Designing a minibinder against small ubiquitin-related modifier

How does a small protein grip a surface that is both greasy and charged? On our target, small ubiquitin-related modifier (SUMO), the site lay where a strand meets a helix, with hydrophobic side chains amid polar ones, many of them lysines. Covering such a surface means paying for the water stripped from its charges.

The target sequence was: LFFQEAKPSTEDLGDKKEGEYIKLKVIGQDSSEIHFKVKMTTHLKKLKESYCQRQGVPMNSLRFLFEGQRIANHTPKELGMEEEDVIEVYQEQTGGHST

The starting binder, 75 residues long, was: QDDYDYNILILEVELADGRTVTIIYDPDEGSYMYMSDSSEEPDFKNFELKKYYPTKNFEDMEKYIEILKEKLKNQ

Predicted complex (target, then binder):
């Protein structure tokens, strides 16, 4: 019979895995690192909106990339994301004539 | 877009160790997420709610805050 370990894996022991959570790292161009804990079914537009609000910038001023792909309203499940995956943030070219 | 697509309640909390964590709660979906500047898992046992606000006009915010607190305690 095992006693409880000091390793606090409470998420492994007690919490139900309905809507499993993963940690994502969002890296800005200023080398800032913001860690998000999201469900695999979380729509990532919520992450984008939250990040922009935290940074004090408009939603359309930043673009978010996962493995070089622009994140829209995907979920981590749809993008095949895993624990500790990285999202890179770049300035959107708002004044650009991107045709 | 001027507004968020979702009715979201944003909470800024300070943990006992002094870190600030932002919780993003969508009560329509019954889901939440959070963000932090630290990779260390936040401990929500004893936190101070510093500030909260909705992304839209949102009635009964205190009710949803209490619901969210229960969800956090069950992590």
């Amino acid at each position: 019979l095992f006693f409880q370990e000091a390793k606090p894996s409470t998420e492994d022991l007690g919490d139900k895995k309905e809507g499993e959570y993963i940690k994502l790292k969002v890296i800005g161009q200023d080398s800032s690192e913001i860690h998000f804990k999201v469900k695999m079914t979380t729509h990532l537009k919520k992450l984008k909106e939250s990040y922009c609000q935290r940074q004090g910038v408009p939603m359309n001023s930043l673009r978010f990339l996962f493995e070089g792909q622009r994140i829209a309203n995907h979920t981590p499940k749809e993008l095949g994301m895993e624990e500790e995956d990285v999202i890179e943030v770049y300035q959107e070219q708002t004044g650009g004539h991107s045709t | 877009q001027d507004d968020y697509d979702y009715n979201i309640l944003i909470l800024e909390v300070e943990l006992a160790d002094g870190r600030t964590v932002t919780i993003i709660y969508d009560p329509d979906e019954g889901s939440y997420m959070y963000m932090s500047d630290s990779s260390e898992e936040p401990d929500f046992k004893n936190f101070e709610l510093k500030k909260y606000y909705p992304t839209k006009n949102f009635e009964d915010m205190e009710k949803y805050i209490e619901i969210l607190k229960e969800k956090l305690k069950n992590q």

Every structure and outcome here was a computer prediction, with binding judged from the modelled interface and never measured. Mutations were always in the binder, and I will flag the target's residues as we go.

Round 1. D2G+D3Y ranked higher than the starting design and was carried forward. Neither loop aspartate had held a steady contact. Afterwards G2 still made none, Y3 only grazed target E49, and S31 came to rest against target K39. Removing negative charge near that glutamate may have helped, but the two mutations were not separated.

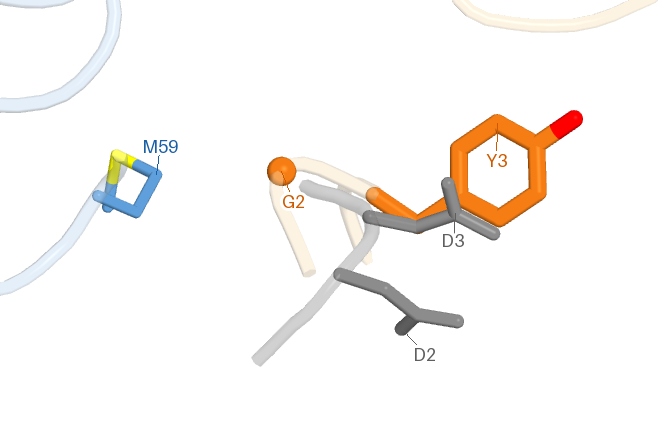
D3Y and D2G are shown with target M59, with old side chains in gray, new ones in orange and target residues in blue. The close-ups each come from a single predicted structure, whose polar contacts are dashed; the text goes by what most predictions agree on, which may be fewer bonds.

Round 2. M33Y+M35V scored far below the best design so far. From the binder's third strand, M33 had nestled against target F36, V38, K46 and L47, and M35 against target I34, F36, S50 and R54. The variant could not be placed reliably. Flexible methionines probably fitted this groove better than a bulky tyrosine paired with a short valine.

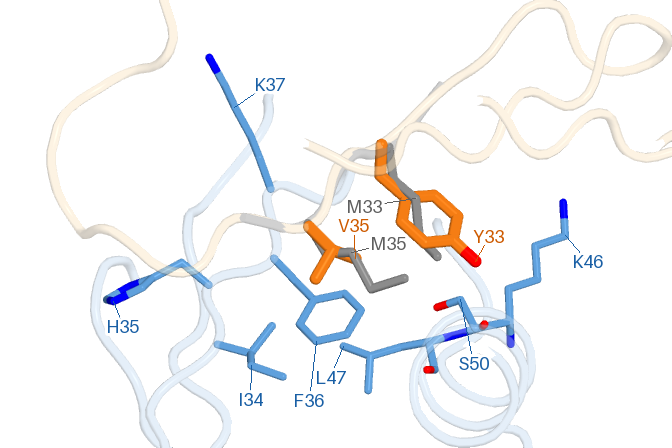
M33Y and M35V appear with target I34, H35, F36, K37, K46, L47 and S50.

Round 3. S39P+E59K left the ranking about level and was not kept. Proline lay against target H35, as serine had, but the loop's backbone hydrogen bond to target K23 disappeared, along with the contact between S31 and target K39. Binder position 59 had no lasting contact with either charge.

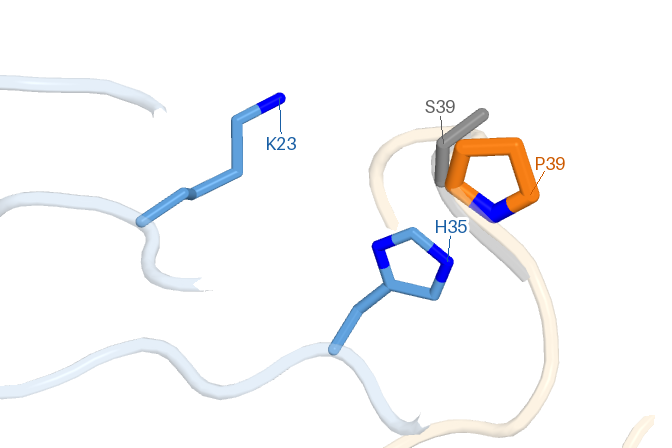
S39P is drawn beside target K23 and H35.

Round 4. S39P+N57P+F58M was predicted to improve binding, and all three were retained. This time P39 kept the backbone hydrogen bond to target K23 while resting on target H35. Loop positions 57 and 58 had no steady partner before or after. Prolines can stiffen loops, but the contacts did not explain the gain.

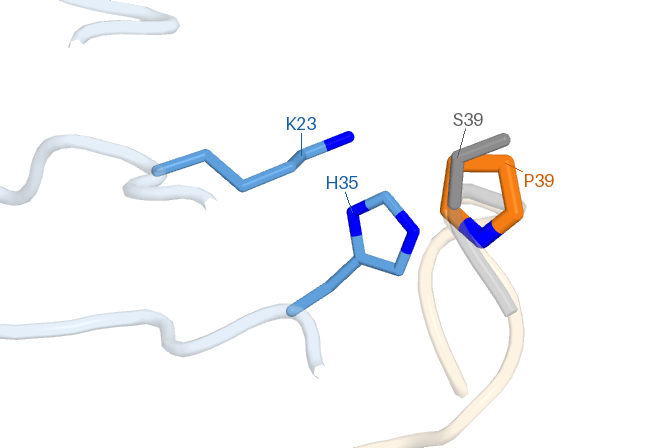
Target K23 and H35 accompany S39P.

Round 5. With Y6S+I8E+E29I+E41H, the design ranked far lower. Y6 had leaned on target K45 and K46 and hydrogen-bonded to target N73, while I8 also touched target K46. E29 and E41 had formed salt bridges with target K46 and K37, respectively. No trustworthy pose emerged, plausibly because the lysines lost both nonpolar cover and acidic partners.

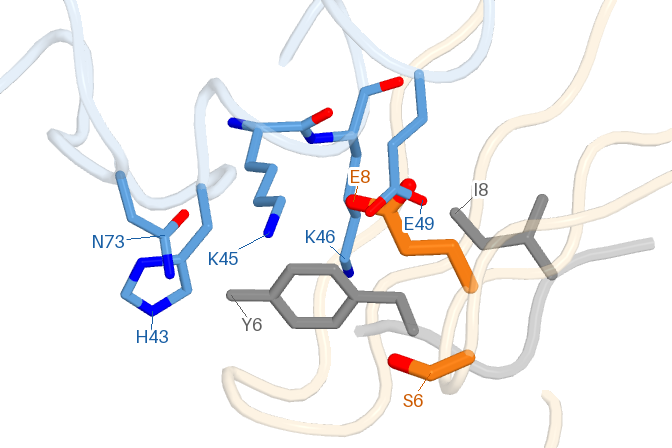
Y6S and I8E, laid onto the earlier design's pose, appear with target H43, K45, K46, E49 and N73.

Round 6. D26W+Y32F+M33F was predicted to impair binding severely. On the second strand, W26 still touched target K46 but could not form the aspartate's salt bridge. F32 lost the backbone hydrogen bond to target Y21, and F33 reached target S50 while giving up target L47. Any of these losses could have mattered.

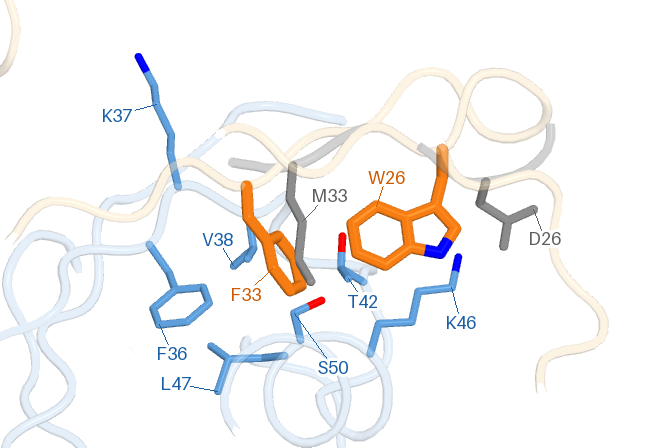
M33F and D26W are shown among target F36, K37, V38, T42, K46, L47 and S50.

Round 7. D26A+Y34W+Y53F scored well below the best design so far, a large drop. Alanine stayed against target K46 without the salt bridge, and F53 lost the tyrosine's contact with target Q53. W34 preserved the backbone pairing with target K37 and added contact with target Y21, which apparently could not compensate.

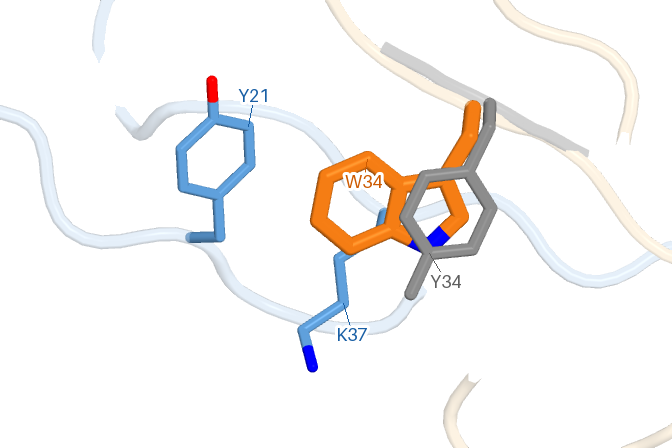
Y34W is drawn with target Y21 and K37.

Round 8. D5G+P27V+L49I+M61P ranked higher and became the best design so far. In the binder's opening loop, D5 had formed a salt bridge with target K45 and a backbone hydrogen bond to target E49, but its charge sat close to that glutamate. Glycine gave up all these contacts. Relief from repulsion may have outweighed the loss, though the other mutations, all without steady target contact, could have acted through the fold.

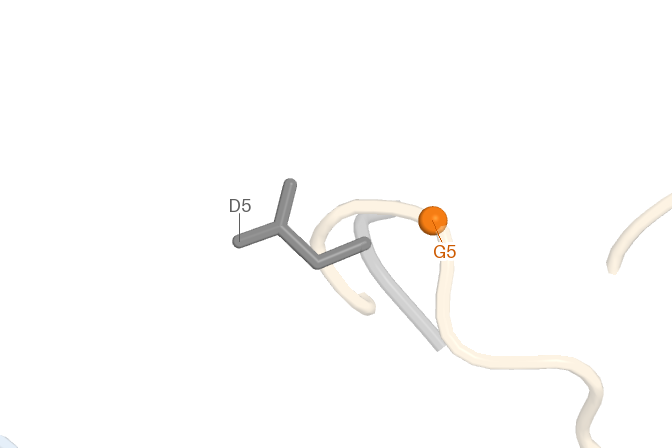
D5G is shown with the old binder laid onto the new pose and no target residue close enough to draw.

Round 9. Q1Y+S36M+E41W+Q75I lowered the ranking. M36 kept its backbone pairing with target H35 and also lay against that residue, while the binder's ends stayed unengaged. W41 replaced a salt bridge to target K37 with simple packing. Extra nonpolar contact seemed a poor exchange for the charge pair.

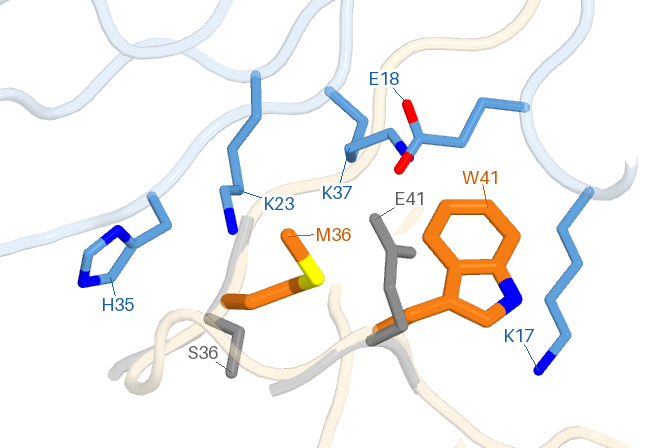
S36M and E41W appear with target K17, E18, K23, H35 and K37.

Round 10. Y4F+D26N+E29D+Y34F sharply impaired predicted binding. Y4 had rested on target K45, Y34 had paired with target K37, and D26 and E29 had formed salt bridges with target K46. Conservative as the mutations looked, the variant found no dependable pose. Neutralizing one acid and shortening the other was a plausible cause, although the missing tyrosine hydroxyls could also have contributed.

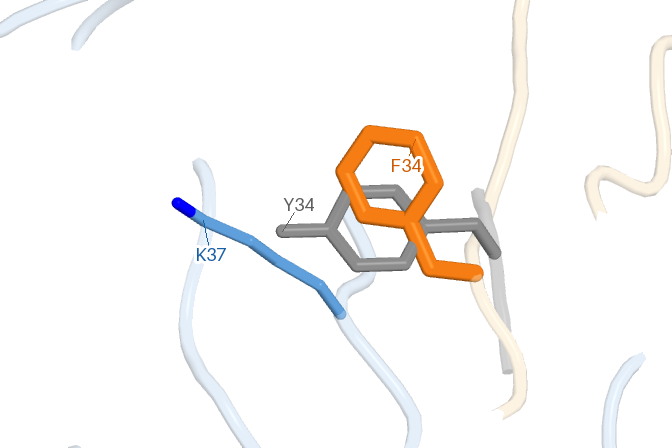
Y34F is shown beside target K37.

Round 11. G2K+M33I scored below the best design so far. K2 merely brushed target E49 and Q53, and Y3 gained a hydrogen bond to the latter. I33 held on to target F36, V38 and K46 but missed target L47, suggesting that a branched side chain lacked methionine's reach.

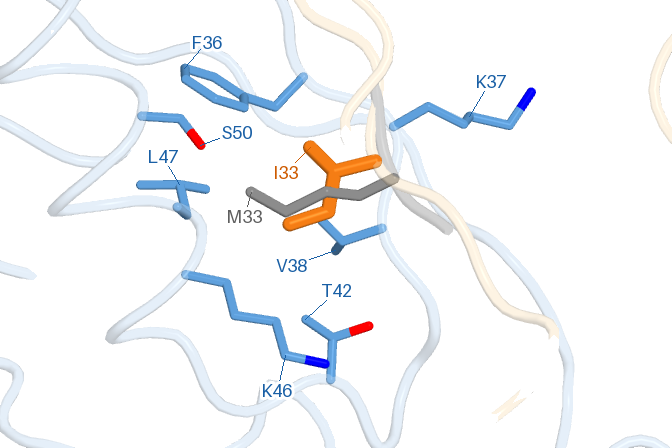
M33I sits among target F36, K37, V38, T42, K46, L47 and S50.

Round 12. M33L+S38H+E41Y ranked much lower. Leucine also missed target L47, Y41 lost the salt bridge to target K37, and position 38 still only skimmed target H35. Nearby, Y32 lost its backbone hydrogen bond to target Y21, and M35 slipped off target I34. The cost may therefore have been spread along the strand and its loop.

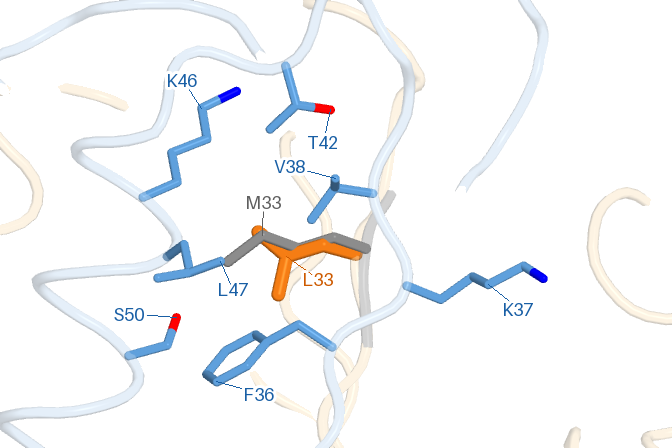
M33L is drawn with target F36, K37, V38, T42, K46, L47 and S50.

Round 13. For Y4F+Y32N+M35I+Q75F, the prediction was much weaker binding. I35 retained target F36 and R54 but lost target I34 and S50, again hinting that the groove suited a long, unbranched chain. F4 left target K45, and the backbone hydrogen bonds to target Y21 and K23 vanished. New contacts from F75 to target Y21 and K37 did not rescue the variant.

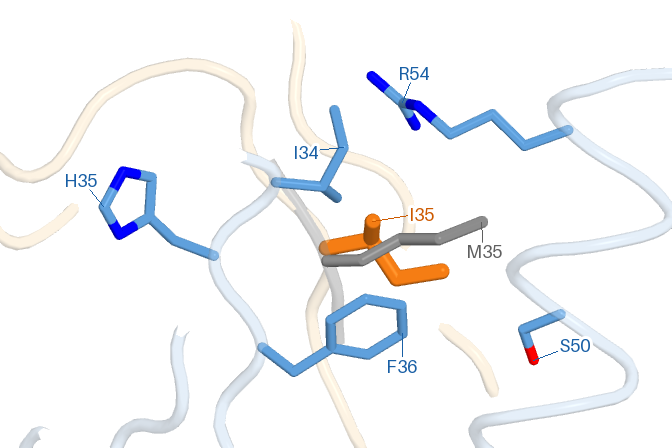
M35I appears with target I34, H35, F36, S50 and R54.

Round 14. Y3H+S36I+S38N+P39Q fell far below the best design so far. By now Y3 had settled onto the target helix, lying against its E49 and Q53, with a backbone hydrogen bond to target E49 and a hydrogen bond to target S50. Histidine only grazed target K45. The other mutated positions kept their contacts, making the lost tyrosine the likeliest explanation.

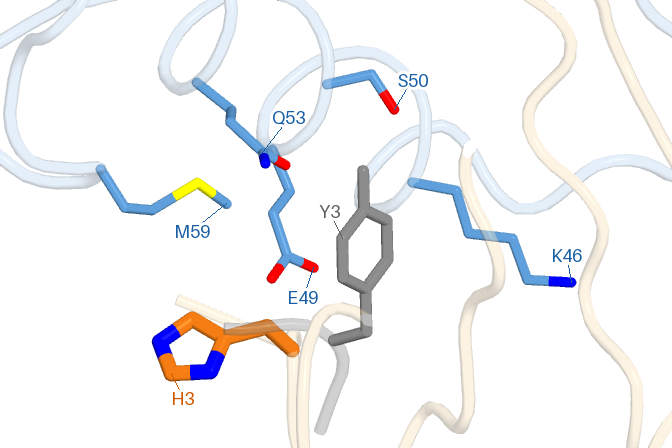
Y3H is shown with target K46, E49, S50, Q53 and M59.

Round 15. G2E+Y3D+T20I+P39S was predicted to impair binding. D3 traded the tyrosine's helix contacts for a salt bridge with target K45, perhaps only partial compensation, and Y6 gained a hydrogen bond to target N73. S39 matched proline's contacts, while E2 and I20 had no stable partners.

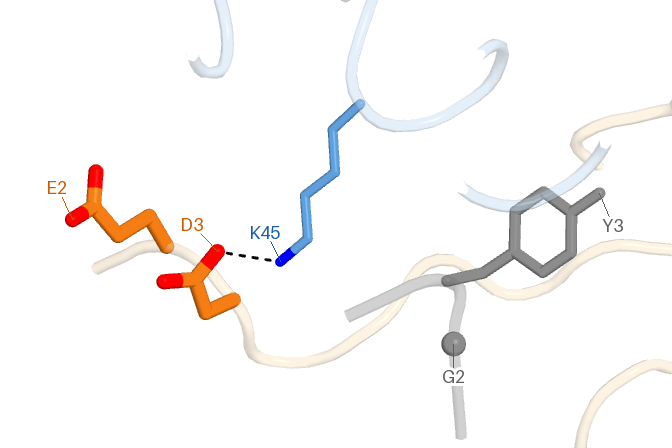
Y3D and G2E appear with target K45, with the old binder laid onto the new pose.

Round 16. E29D+D37P scored about even with the best design so far and was not adopted. The shorter D29 scarcely reached target K46, and P37 gave up the salt bridge to target R54, while Y3 gained packing against target S50. These loop salt bridges thus seemed dispensable, unless other effects offset their loss.

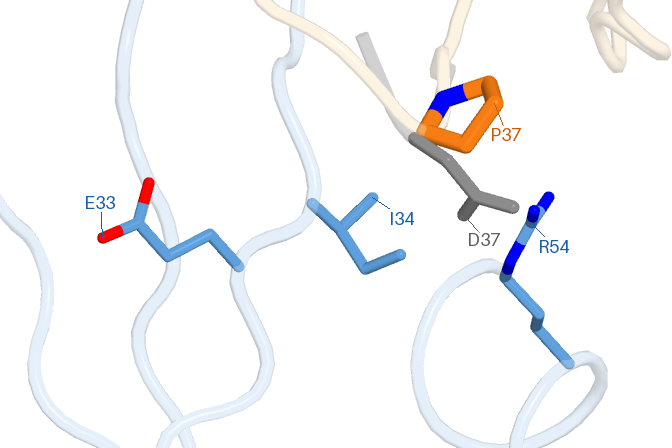
D37P is drawn with target E33, I34 and R54.

The best design overall came from round 8 and carried D2G+D3Y+D5G+P27V+S39P+L49I+N57P+F58M+M61P. It ranked far higher than the start, with a confidently predicted interface.

Its sequence was: QGYYGYNILILEVELADGRTVTIIYDVDEGSYMYMSDSPEEPDFKNFEIKKYYPTKPMEDPEKYIEILKEKLKNQ

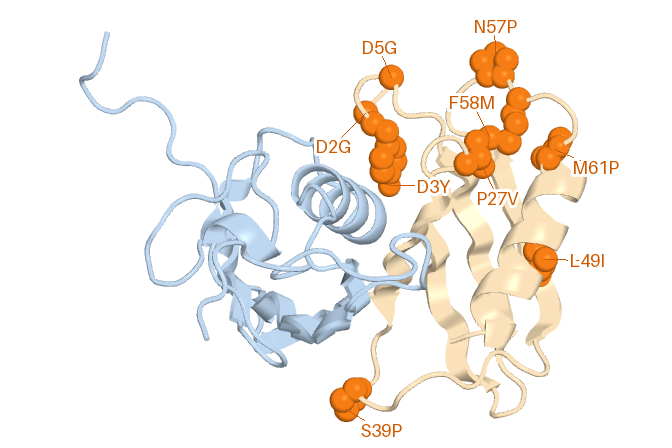
The whole final complex shows the target in pale blue, the binder in pale orange and side chains that differ from the start as orange spheres.

So what did this target want? The predictions favored a binder strand whose backbone paired, at Y34 and S36, with target K37 and H35, flanked by Y32 against target Y21. They favored long, flexible methionines at binder positions 33 and 35 for the groove, tyrosine at 3 for the helix, and acids at 26 and 41 for target K46 and K37. Y4 and Y6 supplied aromatic cover for target K45 and K46.

Since mutations always came in groups, these preferences remained inferences. With that caution, the predictions argued against branched or aromatic replacements for the methionines, against removing the charge at 26 or 41, and against crowding the binder's opening loop with acids near target E49.